A minibinder against a plant ADP-ribosyl cyclase

A phenylalanine in a loop of the target lay beneath successive turns of the binder's first helix, at the edge of a largely hydrophobic surface. That target was an ADP-ribosyl cyclase/cyclic ADP-ribose hydrolase from Pentapetalae, and the binder was 70 residues long. Every structure and binding outcome here was computed, and nothing was measured.

The target sequence: MALVRSAHPEASSSSDASPSISSHDVFLSFRGEDTRKTFTDHLCTALMNAGFRTFRDDNDLQRGEYIKPELEKAIEQSRSSVIVFSKDYASSGWCLDELLMIMERRRTADHIVLPVFYDVDPSHVRKQTGSLAKAFAGHERNQFLKYKVKRWREALTEAADLSGMVLQNEADGYA

The starting binder: MSRRERRRRFIRNIVEIIARVAPALGLGPADTGISMPTWLEKVVLEMEEEDEREEAAAASRRRRRRRRRQ

Predicted structure:
């Protein structure tokens, strides 16, 4: 055991000191049709104003700026991901593929994941019921997605089991 | 400052930002029986407890690997 402590200065000190390797503090995962103009734009601005380097993947814009290897790299270079779950998040295969990458990074590295349930019941995300059931009925019609659908469901359940922030429209809560 | 303490402060800062943005957009905690400051502290505490469980699980895996190598 003494060999391990005395023999690892270069391996331990160079790679594990790596907050300086992170390009971003926060990776934002969201469904733009649901949240861009209201929640996600305001959150991104607030994070940047507070000094958090923030990456947002506007995957539902028609810009074509990212492909999967670049997305994986962006997640790997981020300290954390904030996932904004919304009613139509699961209708987007891009969002679900992004979720797979985020949850894999959490399992294999020191990646922080914070789910935000934007006016959606966490149990619906965990069980893929409610608004998510319609999305998965659509995905399941495509026989070529069978293994991917299983992985997507598992990732949603895993993410919904994490500690997160459950937000609802205040009019609904006080009405 | 420990790695755990740096993670906790990082998480708290993000949670506090979300807690400030949400009311300005008409969003609040799903649990209508508590105030925003109380809800924020509850979320942060739950995340800290989750991190502690994850660290304990990782440490247990490391101890089992060391036993197998000895």
């Amino acid at each position: 055991m003494a060999l391990v402590r005395s023999a690892h200065p270069e391996a331990s000190s160079s790679s594990d000191a790596s907050p300086s390797i992170s390009s971003h503090d926060v990776f934002l995962s969201f469904r733009g049709e649901d949240t861009r103009k209201t929640f996600t734009d305001h959150l991104c601005t607030a994070l940047m104003n507070a000094g958090f380097r923030t990456f947002r993947d506007d995957n539902d814009l028609q810009r074509g700026e990212y492909i999967k290897p670049e997305l994986e790299k962006a997640i790997e270079q981020s300290r954390s991901s904030v996932i904004v779950f919304s009613k139509d998040y699961a209708s987007s295969g891009w969002c679900l593929d992004e979720l797979l990458m985020i949850m894999e990074r959490r399992r294999t590295a020191d990646h922080i994941v914070l789910p935000v349930f934007y006016d959606v019941d966490p149990s619906h995300v965990r069980k893929q019921t409610g608004s998510l059931a319609k999305a998965f009925a659509g995905h399941e019609r495509n026989q070529f997605l069978k293994y991917k659908v299983k992985r997507w469901r598992e990732a949603l359940t895993e993410a919904a089991d994490l500690s997160g922030m459950v937000l609802q429209n205040e009019a609904d809560g006080y009405a | 400052m420990s790695r755990r303490e740096r993670r906790r402060r990082f998480i708290r800062n993000i949670v506090e930002i979300i807690a400030r943005v949400a009311p300005a957009l008409g969003l609040g905690p799903a649990d209508t029986g508590i105030s925003m400051p109380t809800w924020l502290e509850k979320v942060v505490l739950e995340m800290e407890e989750e991190d502690e469980r994850e660290e304990a699980a990782a440490a247990s895996r490391r101890r089992r690997r060391r036993r197998r190598r000895q």

The phenylalanine was target F52, and binder F10, N13, I14 and I17 gathered around it. At one end of that helix, binder R3 and R7 formed salt bridges with target D110; at the other, V21 and L25 rested on target F39 and H42. Binder G26, G28 and A30 then made backbone hydrogen bonds with target E170, Q168 and V166. Each variant carried several replacements in the binder and was compared with the incumbent, the best design up to then.

The first variant, V15R/I17L/E54H, was computed to be strongly unfavorable, and it could not be placed reliably on the target. V15 had touched target M165, I17 had covered target A46, L47, A50 and F52, and E54 had no regular partner. A charge beside the methionine or a differently branched side chain at 17 could each have disturbed the fit.

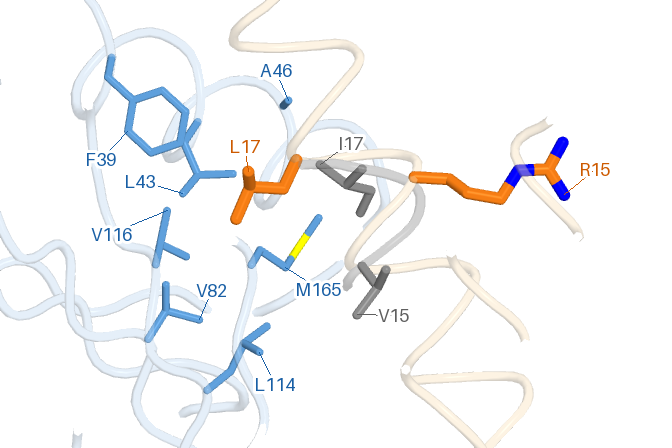
I17L and V15R on the earlier pose near target A46 and M165, with old side chains gray, new ones orange and target residues blue. These views use one predicted model apiece and draw its polar contacts as dashes; the text follows the consensus of the predictions, so the two can differ.

R7W/V21F/E54L came out far behind in the prediction, with no dependable binding geometry. Tryptophan could not supply the charge that R7 had paired with target D110. Phenylalanine may also have been too bulky for the space V21 occupied among target F39, H42 and L43.

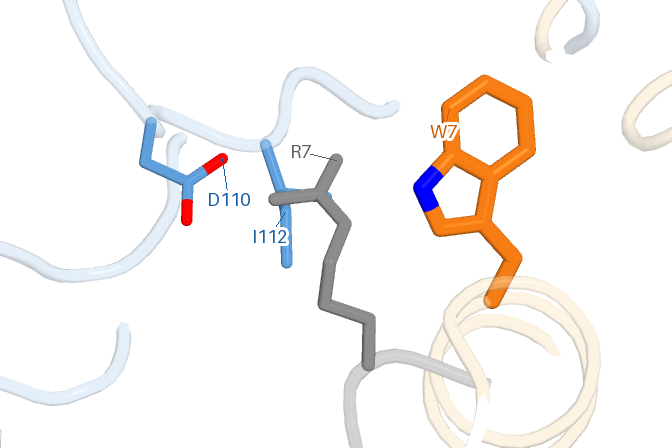
R7W on the earlier pose, beside target D110 and I112.

For V21I/G28I, the computed effect was highly unfavorable. The binder sat differently: residue 21 left target F39, H42 and L43 for L47, and residue 28 lost its backbone bond to target Q168. Either the extra methylene or a branched side chain in place of glycine might have dislodged it.

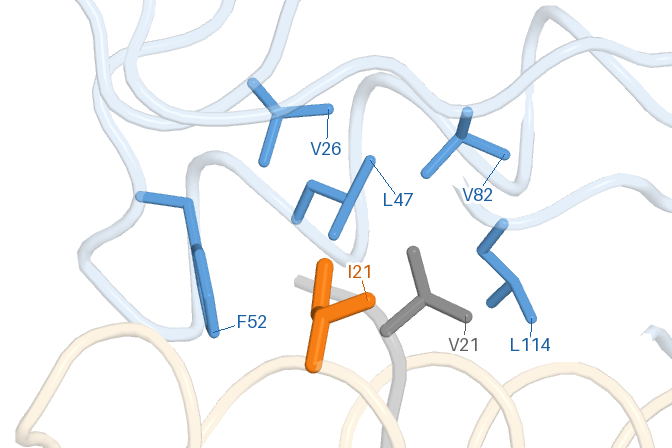
V21I near target L47 and F52, with the old binder laid onto the new pose.

F10L/I18F fell far behind in the prediction, leaving its placement uncertain. The ring of F10 had spanned target D25, F52, R79, S80 and I112, while I18 lay against target L43 and M165. Plausibly, leucine covered too little of the first patch, or phenylalanine crowded the second.

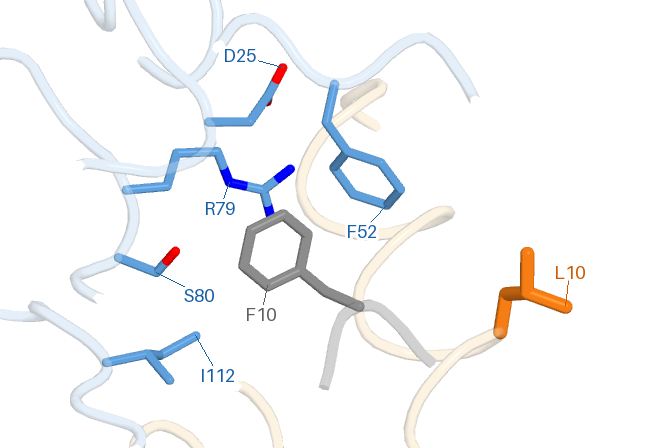
F10L on the earlier pose, among target D25, F52, R79, S80 and I112.

Next came R3Q/I18K/L27M, computed to be very unfavorable and lacking a credible pose. It removed a salt bridge partner for target D110 and changed the leucine that had nestled against target F39, Y118 and N169. My main suspect was the lysine, a charge where I18 had met hydrophobic side chains, though it was never tested alone.

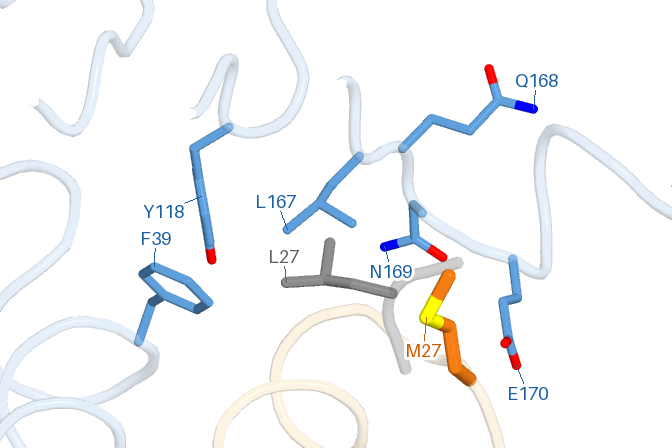
L27M on the earlier pose, near target F39, Y118 and N169.

R3A/F10W/A30P came out about level in the prediction, so the starting design stayed. Tryptophan kept the neighbors of F10 and added a hydrogen bond to target S80, while binder L27 and M47 picked up target L167 and S163. Against that, alanine gave up the salt bridge to target D110, and proline, having no amide hydrogen, lost the backbone bond to target V166. Binder I14 and V21 also shed some packing. Gains and losses may have cancelled.

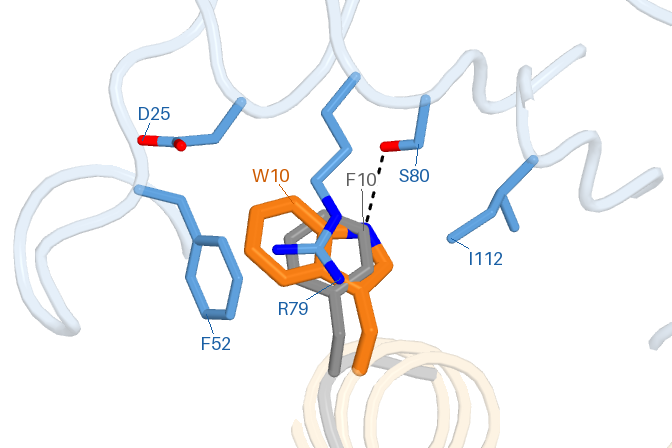
F10W among target D25, F52, R79, S80 and I112.

The prediction put I17V/I18Y/E50L a long way behind, without a trustworthy complex. E50 had made no lasting contact, which pointed toward the isoleucines. Valine offered less surface to target L47 and F52, and tyrosine brought a large ring and a hydroxyl to the spot beside target L43 and M165.

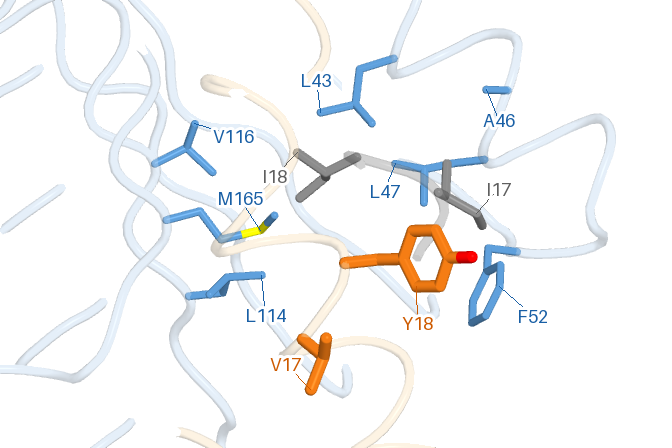
I18Y and I17V on the earlier pose, near target L43, L47, F52 and M165.

I18Y/L25Q/T32P was also computed to be sharply unfavorable, and no clear pose emerged. L25 had leaned on target F39 and H42, whereas T32 had no consistent partner. The tyrosine shared with the previous variant suggested that position 18 had little room for a ring, without proving it.

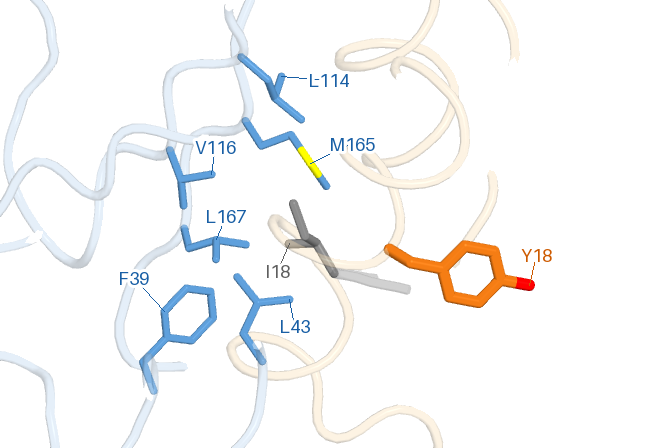
I18Y on the earlier pose, near target L43, M165 and L167.

With I17L/E46Q, the design came out far behind in the prediction and again had no reliable placement. E46 had only grazed target S163, while I17 had been bedded on target A46, L47, A50 and F52. Leucine matches isoleucine in size but branches farther from the backbone, so shape may have mattered here, although the loss of charge at 46 could not be ruled out.

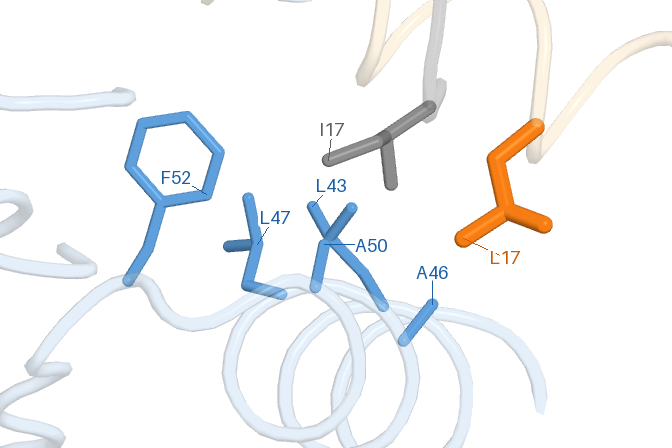
I17L on the earlier pose, against target A46, L47, A50 and F52.

V15M/L27R/A30H was computed to be unfavorable. The binder moved to another pose, with residue 27 against target F52 instead of F39, Y118 and N169. Residue 15 left target M165, and residue 30 lost both its packing and its backbone bond to target V166. Arginine was perhaps ill suited to the leucine's aromatic surroundings.

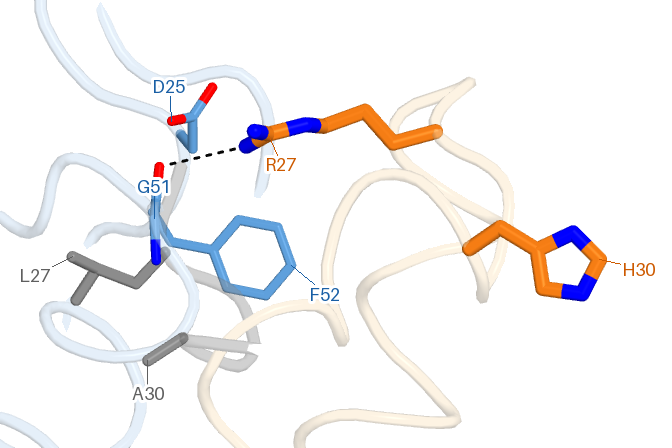
L27R and A30H with target D25, G51 and F52, the old binder laid onto the new pose.

G28K/A30P/T32V came out behind in the prediction. Lysine preserved the backbone bond to target Q168 and added contact with target E170, while residue 32 remained unengaged. Proline still touched target V166 and Q168 but again forfeited the bond to V166. The pose shifted, and binder I14 and V21 lost target V26 and L43. Those same losses had accompanied A30P before, so the proline may have cost something that nothing here offset.

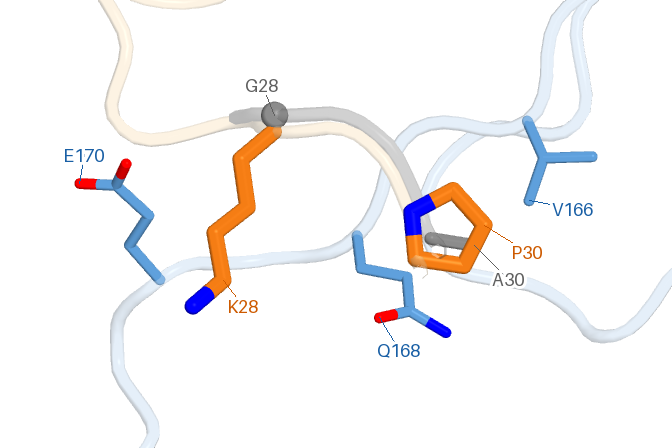
G28K and A30P alongside target V166, Q168 and E170.

The computed effect of F10Q/L25K/G26H was heavily unfavorable, with no convincing pose. Glutamine removed the ring beside target F52, and lysine put a charge near target F39 and H42. G26 had bonded to the backbone of target E170 just past the helix, where glycine's flexibility may have been useful.

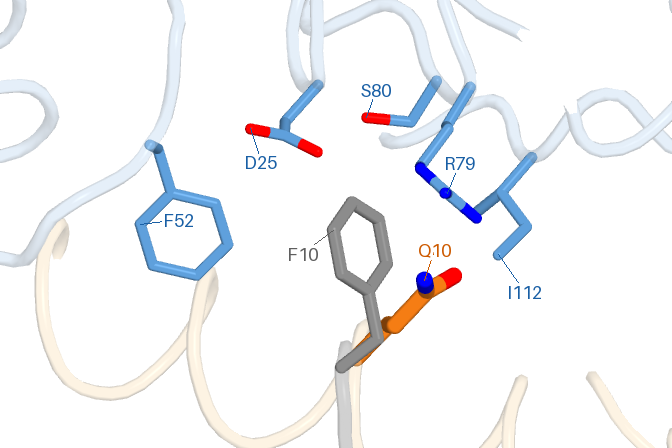
F10Q among target D25, F52, R79, S80 and I112.

N13R/L25Q/Q70R came out far ahead in the prediction and became the incumbent. Arginine kept the contact N13 had made with target F52 and reached the backbone of target A50 with a hydrogen bond. Glutamine traded target F39 for T38 and hydrogen-bonded to target H42, which leucine could only touch. Binder L27 gained target L167, and residue 70 stayed off the interface. Polar bonds at the rim of the hydrophobic patch were a plausible explanation, though the credit could not be divided. The earlier setback with L25Q now looked more likely to stem from its companions.

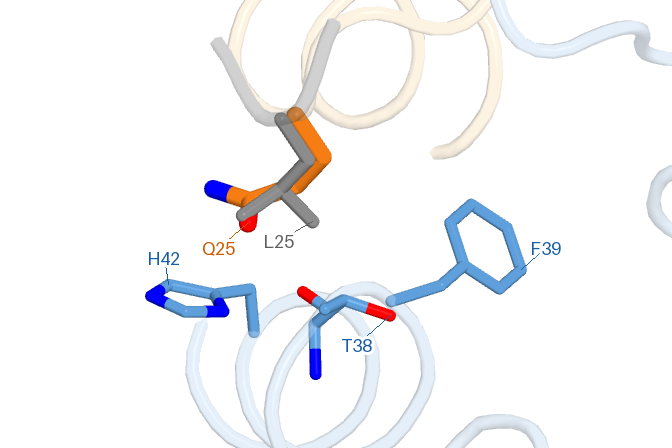
L25Q beside target T38, F39 and H42.

Q25N/M47K was computed to be roughly neutral, and the incumbent stood. The shorter amide kept the hydrogen bond to target H42 while touching F39 in place of T38. Residue 47 exchanged packing on target I112 for bonds to the backbone of target V113 and S163. Binder L27 gained target Q168, but binder E46 lost its bond to target S163, so the trade seemed an even one.

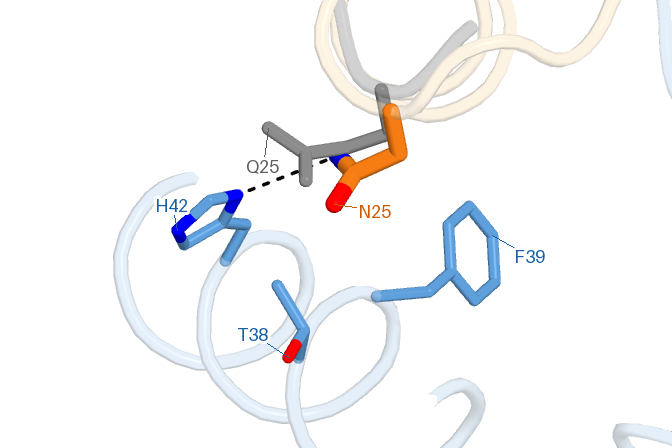
Q25N beside target T38, F39 and H42.

R3Y/G28K came out ahead in the prediction and took over as incumbent. Tyrosine replaced the salt bridge to target D110 with a hydrogen bond and packing. Lysine retained the backbone bond to target Q168 and lay against target E170, in place of a backbone hydrogen bond that glycine had made to that residue. Its charge may have suited the glutamate, though no salt bridge appeared. This time G28K came without A30P, but either replacement could have supplied the gain.

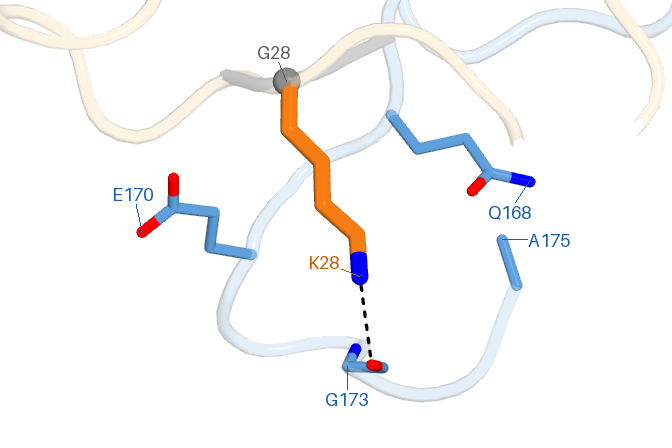
G28K near target Q168, E170, G173 and A175.

That variant was the best overall, carrying R3Y/N13R/L25Q/G28K/Q70R. It came out far ahead of the start in the prediction, with a confidently modelled interface in which W39, on the binder's second helix, also packed against target L114 and S163 through M165.

The final binder: MSYRERRRRFIRRIVEIIARVAPAQGLKPADTGISMPTWLEKVVLEMEEEDEREEAAAASRRRRRRRRRR

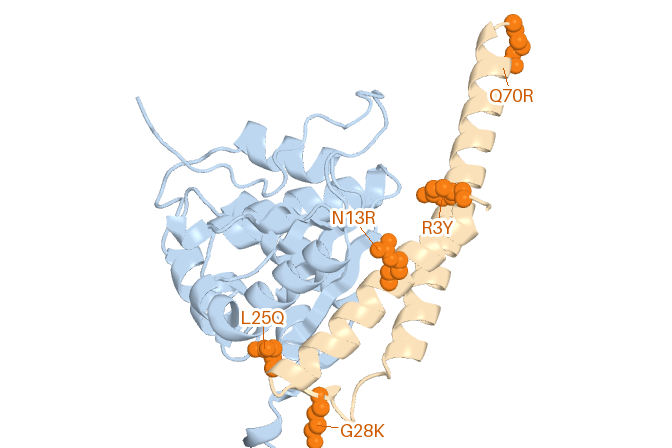
The whole final complex, with the target pale blue, the binder pale orange and side chains that differ from the start as orange spheres.

So what did this target want? The predictions favored a closely fitted hydrophobic helix face: an aromatic ring at binder position 10 beside target F52, isoleucines at 14, 17 and 18, and a small valine at 21 against target F39, H42 and L43. Beyond the helix, they favored leucine at 27 and backbone bonds from 26, 28 and 30 to target E170, Q168 and V166. At the rim, they favored polar side chains: arginine at 13 for the backbone of target A50, an amide at 25 for target H42, lysine at 28, and tyrosine at 3 with arginine at 7 for target D110.

The choices to avoid, inferred from replacements made in groups, were rings or charge at 18, extra bulk at 21, a reshaped side chain at 17, loss of the ring at 10, charge at 27, and proline at 30 with nothing to make up for its missing bond. The designs predicted to bind best left the hydrophobic center intact and added contacts around its edge.